A nanobody against a DNA glycosylase from Eubacteriales

The starting design was a 114-residue nanobody modelled against a DNA glycosylase from Eubacteriales. All structures and outcomes here are computed predictions, and real binding may differ. Residues are numbered sequentially along each chain, not by an antibody scheme.

Target: MEETVRSIHPYEPYIPEGATKLIIGTMPPFRFCTSGGRALHDNDVDFYYGSRDNSFWKLLSEVTDTPLAFTNTVEAVNQRKQLLQELHIGITDIVGSCIHRNGKSDDASLISIEPKPLDQLLLEYPNIEELIYTSRAEVKKLIHRFFADKGPHPRRKDNTWEESVWINGRPYGVTRLYSPSPIALWSVSADARLEQYRRVFITGSI

Starting nanobody: DVQLQESGGGLVQAGGSLRLSCAASGSTINDYTTGWWRQAPGKEREFVARIRRDGSIYLADSVKGRFTISIDSAENTLALQMNRLKPEDTAVYYCFASYVFRYWGQGTQVTVSS

Backbone model:
């Protein structure tokens, strides 16, 4: 017997005032949703990328030289929020609700997607000029499905964003991370992943 | 779900003031980021102001110095104080509340005559 259930995203966007960049993922694992029973383990963190099996915060902790607790506590959540504030980076996911196929958490199992209102959110935080997708392809597909406008790739004087997207009649720079999920760890070496995070979060986009 | 109802719209002469109110029911307004958008005839909706759950405020450049946003937690209401009104402020004003999704009121008409 196979059950389908609609999951609602557990978190509002977290966007520090003055943020210049926005991290955009898809959806937390099923167990993090009310539909999945809010079945967090002691070493999950109740926040974006808080699964004990996800490498995002471990990578960010290492490149920023900022110790983070990996425990199911309010303090661990506040550490992550404080780090984002220091980096001037917001974080959200594109999915507001969806159906988890067979209770699985991978992006290919997400159907009947209703997005968060990313377009309106971006107008309310006008200092955001770059978007950081936490996947090579899946976030990009969803952004283009729900939000992207047509527009030319913008020219910048001494540098050019590697990639861009138009939302609300203006361009945003785009960086696509190697996914921090455990399934994606097979696609690229740990060193390459760490080097990418250093370039994106410490030295800026290349 | 939260339900939102605007009030306080009307006709006012240029240079005048008006205070909009947005009553929330079904949930506590302090649990949301809340704010105002407006839509003039023949134009797209335009962001006006928002206030986050931590109290931080952002106003669009077109209204800075003239509009003030606030929450009355005891009455579960959001307010927009509009001073030095101009004809270009004429619009239907919508309040919103946002967490994961966004909820909208039905709108209240503000008309600024010369």
């Amino acid at each position: 017997m196979e059950e389908t259930v609609r999951s609602i995203h557990p978190y509002e966007p977290y966007i520090p005032e003055g943020a210049t960049k926005l991290i955009i993922g898809t959806m937390p694992p099923f167990r993090f949703c009310t539909s999945g029973g809010r079945a967090l383990h002691d070493n999950d963190v109740d926040f974006y990328y808080g699964s004990r099996d996800n490498s995002f915060w471990k990578l960010l902790s290492e490149v920023t030289d900022t110790p983070l607790a990996f425990t199911n506590t309010v303090e661990a959540v506040n550490q992550r929020k404080q780090l984002l504030q220091e980096l001037h980076i917001g974080i959200t996911d594109i999915v507001g609700s969806c159906i988890h196929r067979n209770g699985k958490s991978d992006d290919a199992s997400l159907i009947s997607i209703e997005p968060k209102p990313l377009d309106q959110l971006l107008l309310e935080y006008p200092n955001i000029e770059e978007l950081i997708y936490t996947s090579r392809a899946e976030v990009k597909k969803l952004i283009h499905r729900f939000f992207a406008d047509k527009g030319p790739h913008p020219r910048r004087k001494d540098n050019t964003w590697e990639e861009s997207v138009w939302i609300n009649g203006r361009p945003y720079g785009v960086t696509r991370l190697y996914s921090p999920s455990p399934i994606a760890l097979w696609s690229v070496s740990a060193d390459a992943r760490l080097e990418q995070y250093r370039r994106v979060f410490i030295t800026g986009s290349i | 779900d939260v339900q939102l109802q605007e009030s306080g719209g009307g006709l006012v002469q240029a240079g005048g003031s008006l205070r909009l109110s947005c009553a929330a029911s079904g949930s506590t307004i302090n649990d949301y980021t809340t704010g105002w958008w407006r839509q003039a005839p023949g134009k797209e909706r335009e962001f006006v102001a928002r206030i986050r759950r931590d109290g931080s405020i952002y106003l669009a450049d077109s209204v800075k110095g003239r509009f003030t946003i606030s929450i009355d937690s005891a009455e579960n209401t959001l307010a927009l104080q509009m001073n030095r009104l101009k004809p270009e402020d004429t619009a239907v004003y919508y309040c919103f509340a946002s967490y994961v999704f966004r909820y909208w009121g039905q709108g209240t008409q503000v008309t600024v005559s010369s």

The nanobody's CDR2 lay against a loop near the target's N-terminus, where its Arg50 and Arg52 paired with the target's Glu17, and its Arg53 with Glu12. In CDR3, Tyr99, Val100 and Phe101 rested on that loop and around the target's Gly96 and Lys116. Framework residues Trp37 and Phe47, together with CDR3's Arg102, met a target helix bearing Gln120, Leu123 and Glu124. This design was the first template, the best design so far, from which each candidate was made and against which it was judged.

The first candidate combined Asn30→Ser in CDR1, Arg53→Gly in CDR2 and Val100→Pro in CDR3, and ranked far lower. It could not be placed reliably on the target. Asn30 had made no lasting contact, but glycine removed the charge that paired with Glu12, and proline constrained the backbone where valine had fitted against His9, Gly96 and Lys116. Either could have been costly.

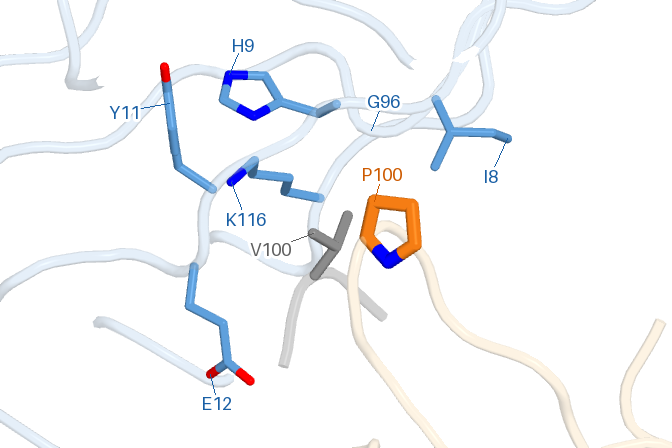
Val100→Pro near the target's His9, Gly96 and Lys116, with the old side chain gray, the new one orange and target residues blue. Here and below, any dashes link polar atoms that lie close in one sampled model; the description keeps to bonds found in a majority of the models.

With Ile29→Leu in CDR1 and Tyr99→Phe, the modelled interface improved. Neither residue at 29 held a contact, whereas Phe99 extended the tyrosine's packing on Glu12 to the target's Pro10 and Tyr11. A ring without a hydroxyl may have settled more easily there, although the substitutions were not tested separately. The binder's Thr33 also gained a hydrogen bond to Glu12, Arg50 gained a salt bridge to Glu124, and Tyr58 shifted from Pro126 to Glu17, while Trp37 lost its hydrogen bond to Glu124 and its contact with Gln120. This candidate became the template.

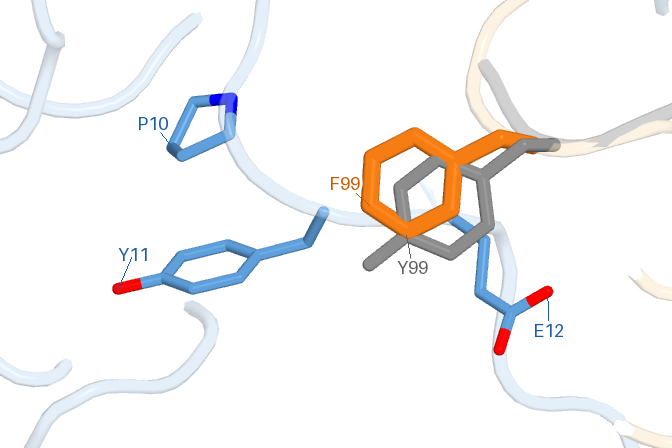
Tyr99→Phe beside the target's Pro10, Tyr11 and Glu12.

Thr33→Arg in CDR1 with Phe99→Tyr was predicted to weaken binding greatly. No dependable placement emerged. Since tyrosine had been accommodated in the starting design, suspicion fell more on the arginine, perhaps too long for the space from which threonine had bonded to Glu12.

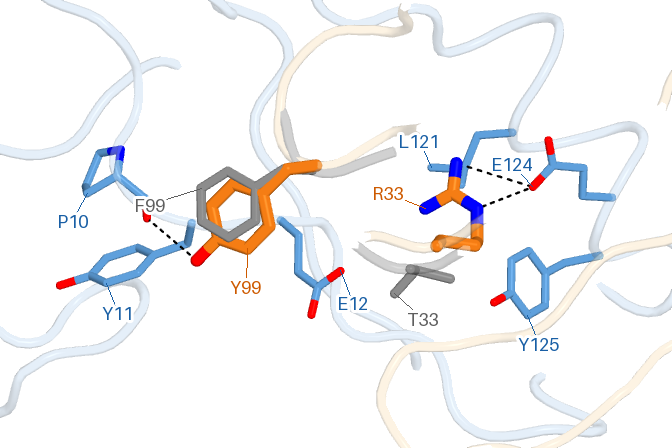
Thr33→Arg and Phe99→Tyr with the target's Pro10, Tyr11, Glu12, Glu124 and Tyr125.

Two CDR3 substitutions, Phe96→Pro and Phe99→Ile, ranked far lower together and left the binding geometry uncertain. Phe96 had only grazed Glu124, but proline could have distorted the base of the loop, and branched isoleucine lacked the flat face that Phe99 had laid against the target.

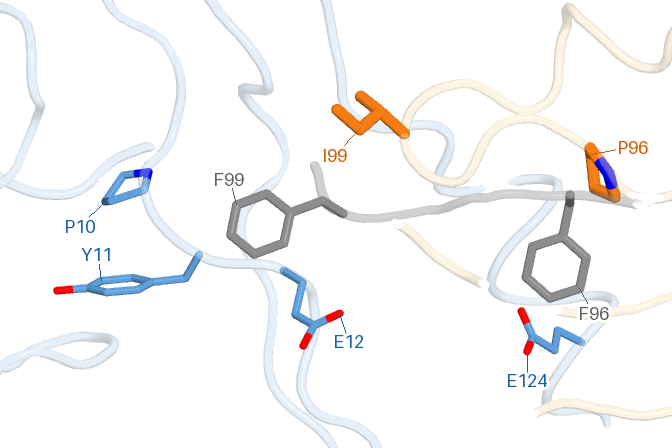
Phe96→Pro and Phe99→Ile, overlaid on the template's pose, near the target's Pro10, Tyr11, Glu12 and Glu124.

Arg52→Asp alone made the modelled interface deteriorate sharply. The arginine had formed a salt bridge with Glu17 and hydrogen bonds to Tyr125 and the backbone of Ile15. Aspartate, short and negative, would be expected to repel Glu17, and the nanobody found no settled position.

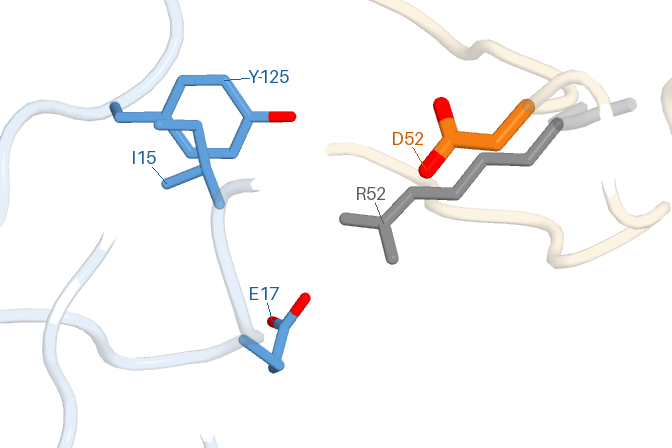
Arg52→Asp beside the target's Ile15, Glu17 and Tyr125.

Thr28→Ser in CDR1 with Arg52→Asn also ranked far lower, again without a reliable placement. Thr28 had held no contact, making position 52 the likelier cause. Asparagine avoided repulsion but supplied neither arginine's reach nor its charge.

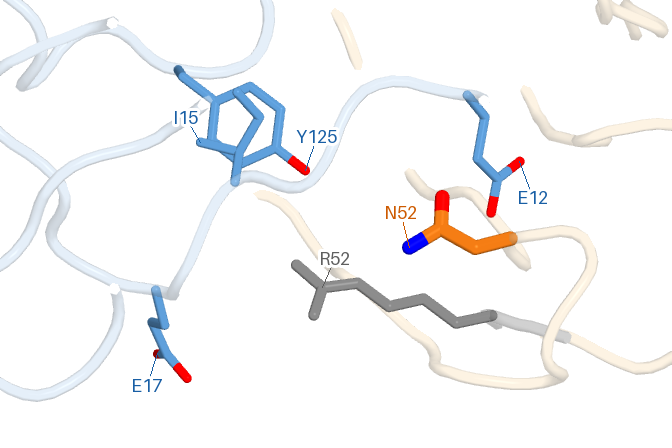
Arg52→Asn near the target's Glu12, Ile15, Glu17 and Tyr125.

A large drop in rank followed Arg102→His. Histidine packed against the target's Pro117 but gave up the salt bridge to Glu124 on the helix. Being shorter and mostly uncharged, it was probably a poor partner for that carboxylate.

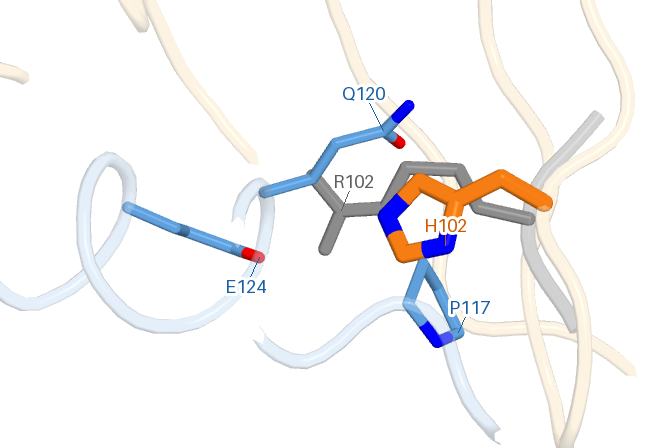
Arg102→His with the target's Pro117, Gln120 and Glu124.

Arg50→His paired with Phe99→Asn was predicted to weaken binding severely, and the arrangement of the complex became uncertain. Arg50 had bridged Glu17 and Glu124 while packing on and hydrogen bonding to Tyr125. The candidate gave up both that charge and the aromatic ring at 99, so their shares could not be separated.

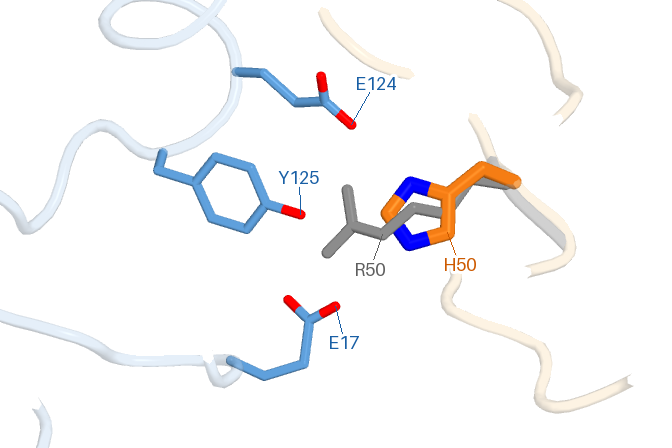
Arg50→His, overlaid on the template's pose, among the target's Glu17, Glu124 and Tyr125.

On its own, Arg50→Tyr ranked far lower. No convincing placement was found. Tyrosine could in principle pack and hydrogen bond, but could not offset two neighbouring glutamates, which suggested that positive charge mattered here.

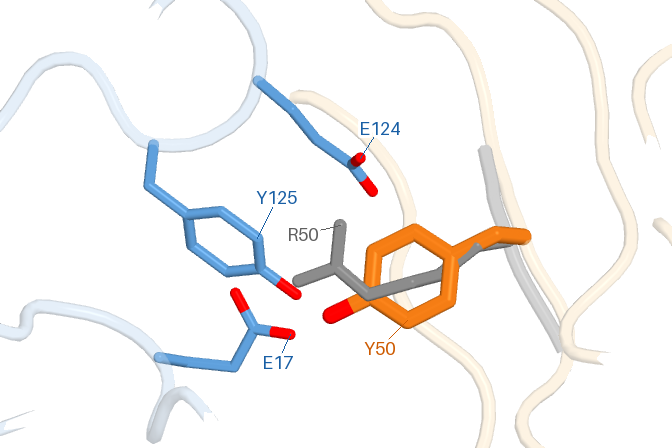
Arg50→Tyr, overlaid on the template's pose, among the target's Glu17, Glu124 and Tyr125.

Under Arg52→Gln, the modelled interface deteriorated. Glutamine kept the hydrogen bond to Tyr125 but lost the links to Ile15 and Glu17, and the binder's Phe99 slipped off Pro10 and Tyr11. The setback was smaller than with aspartate, as might be expected of a longer, neutral side chain able to do part of arginine's work.

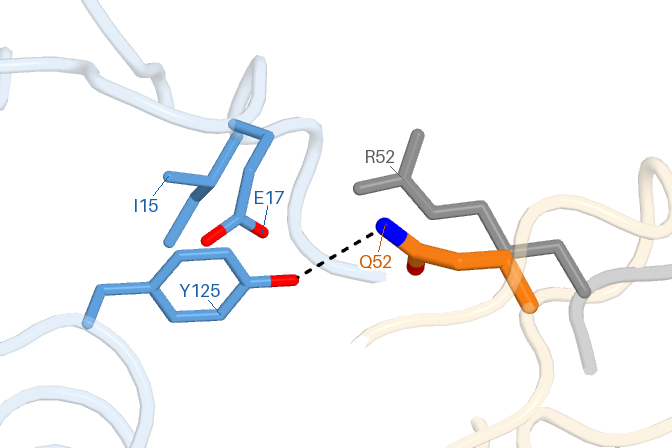
Arg52→Gln beside the target's Ile15, Glu17 and Tyr125.

The candidate carrying Arg52→Trp and Phe99→Tyr ranked far lower and had no well-defined position on the target. A bulky, uncharged indole seemed ill suited to arginine's polar contacts, though the tyrosine may have added to the loss.

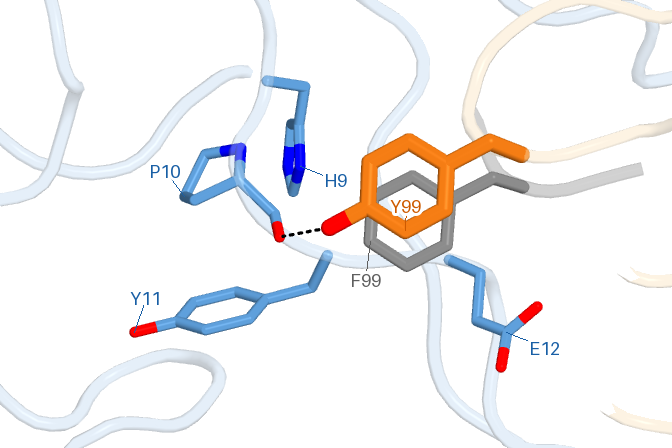
Phe99→Tyr beside the target's His9, Pro10, Tyr11 and Glu12.

Tyr58→Val in CDR2 with Val100→Asp brought a steep fall in predicted binding. The model could not settle on a placement. Valine shortened a side chain that had rested on Glu17, while aspartate put a charge where Val100 had packed against His9, Gly96 and Lys116. Shedding water from that carboxylate may have cost more than the nearby lysine could repay.

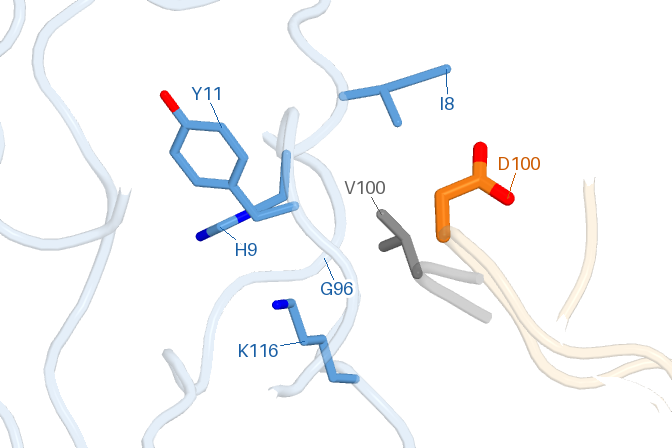
Val100→Asp, overlaid on the template's pose, near the target's Ile8, His9, Tyr11, Gly96 and Lys116.

Tyr58→Asn was predicted to strengthen binding. Asparagine stayed in contact with Glu17 and added a hydrogen bond to it, the probable source of the gain. An aromatic ring was evidently not required here, and the substitution passed into the template.

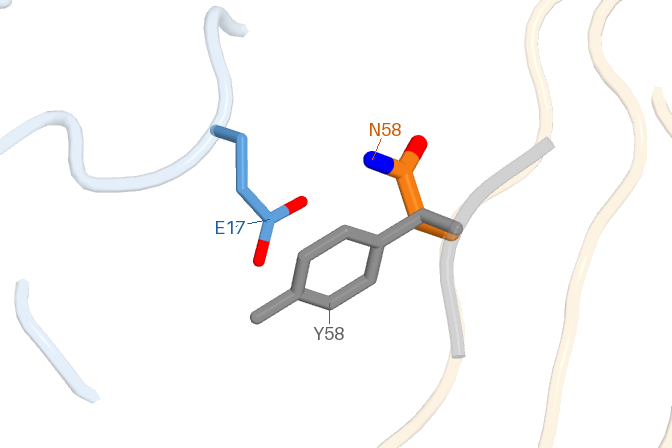
Tyr58→Asn beside the target's Glu17.

With Phe101→Tyr, the design ranked far lower. Phenylalanine had packed on the target's Gly96, Ser97 and Glu114. Tyrosine kept the Gly96 contact and formed hydrogen bonds to the other two, yet Arg53 lost its salt bridge to Glu12 and Arg50 its packing on Glu124. Making room for the hydroxyl may have shifted the nanobody, buying local bonds at the expense of contacts elsewhere.

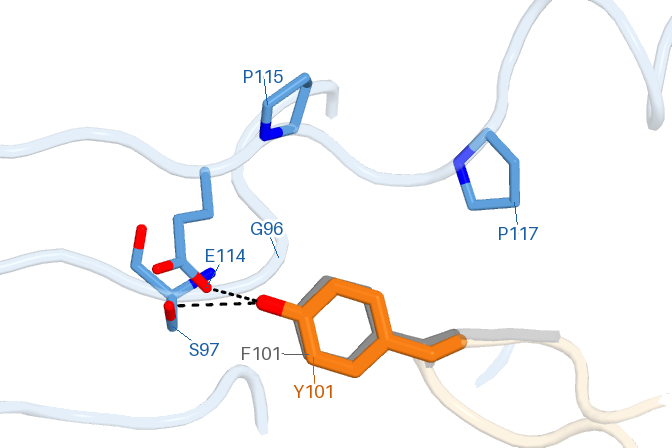
Phe101→Tyr near the target's Gly96, Ser97, Glu114, Pro115 and Pro117.

Three CDR2 substitutions, Arg52→Lys, Ile57→Thr and Asn58→Tyr, together improved the modelled interface. Lysine kept the hydrogen bond to the Ile15 backbone, packed on Tyr125 instead of bonding to it, and formed a salt bridge with Glu17 that arginine had not held in this template. Position 57 remained out of steady contact, and Tyr58 rested on Glu17 without asparagine's hydrogen bond. Trp37 regained its contacts with Gln120 and Glu124, while Arg50 exchanged its salt bridge to Glu124 for a bond to that residue's backbone. No single substitution could be credited, but lysine clearly fitted the site, and all three entered the template.

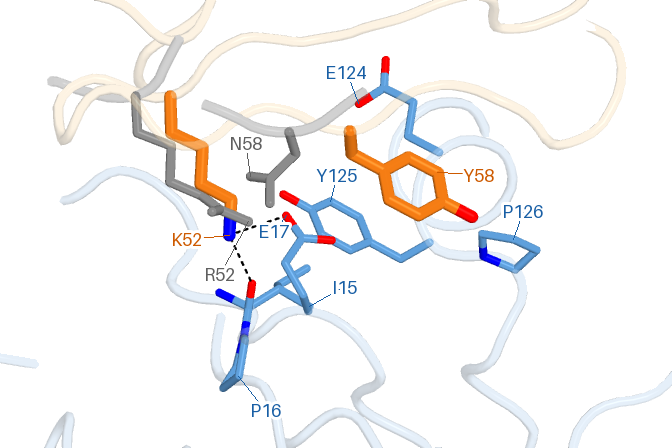
Arg52→Lys and Asn58→Tyr with the target's Ile15, Pro16, Glu17, Glu124, Tyr125 and Pro126.

Arg53→Ser, Phe96→Met and Phe99→Trp in combination ranked lower. Serine only brushed Glu12, forfeiting the salt bridge, and methionine remained as marginal to Glu124 as phenylalanine had been. Trp99 stayed on Glu12 but traded Tyr11 for Pro10, and Arg102 gained contact with Pro117 while losing a hydrogen bond to Gln120. The missing charge at 53 was a plausible but unproven cause.

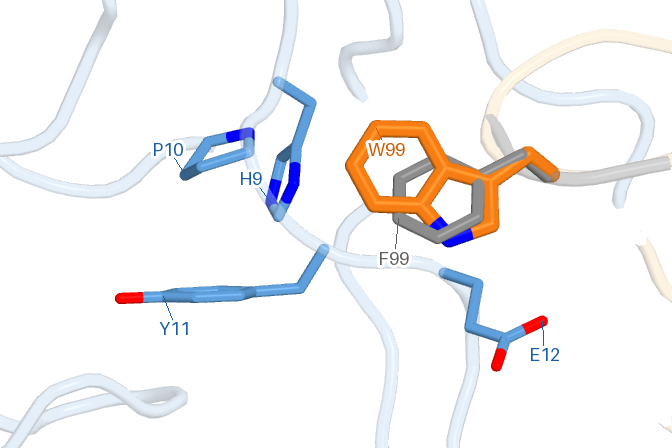
Phe99→Trp beside the target's His9, Pro10, Tyr11 and Glu12.

The best design overall carried Ile29→Leu, Arg52→Lys, Ile57→Thr and Tyr99→Phe, with position 58 back at its original tyrosine. It ranked far higher than the starting design, and its interface was predicted with confidence.

Final nanobody: DVQLQESGGGLVQAGGSLRLSCAASGSTLNDYTTGWWRQAPGKEREFVARIKRDGSTYLADSVKGRFTISIDSAENTLALQMNRLKPEDTAVYYCFASFVFRYWGQGTQVTVSS

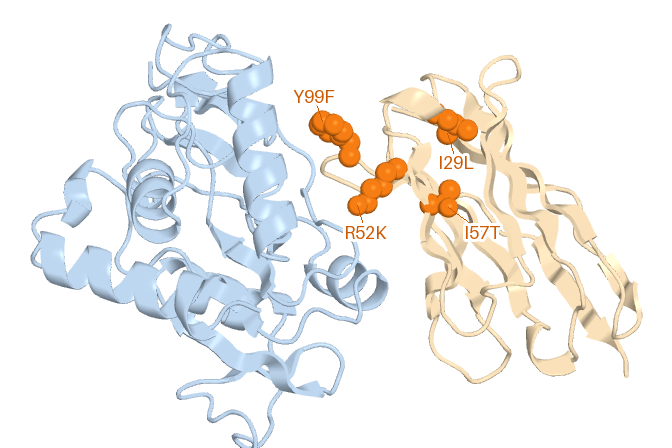
The final complex, with the target pale blue, the nanobody pale orange and side chains that differ from the start as orange spheres.

The predictions favored a binder that met the target's Glu12, Glu17 and Glu124 with long, positive side chains: arginine at 50 and 102, lysine or arginine at 52, and probably arginine at 53. Beside these charges they favored nonpolar packing by Phe99, Val100 and Phe101, with Trp37 and Phe47 against the helix. A small hydrogen-bonding residue seemed to suit position 33, and position 58 accepted asparagine or tyrosine. They disfavored neutral or acidic replacements for the positive residues, and a hydroxyl at 101 despite its added hydrogen bonds. Proline at 96 or 100, aspartate at 100, arginine at 33 and nonaromatic residues at 99 also looked best avoided, although each was seen only alongside other substitutions.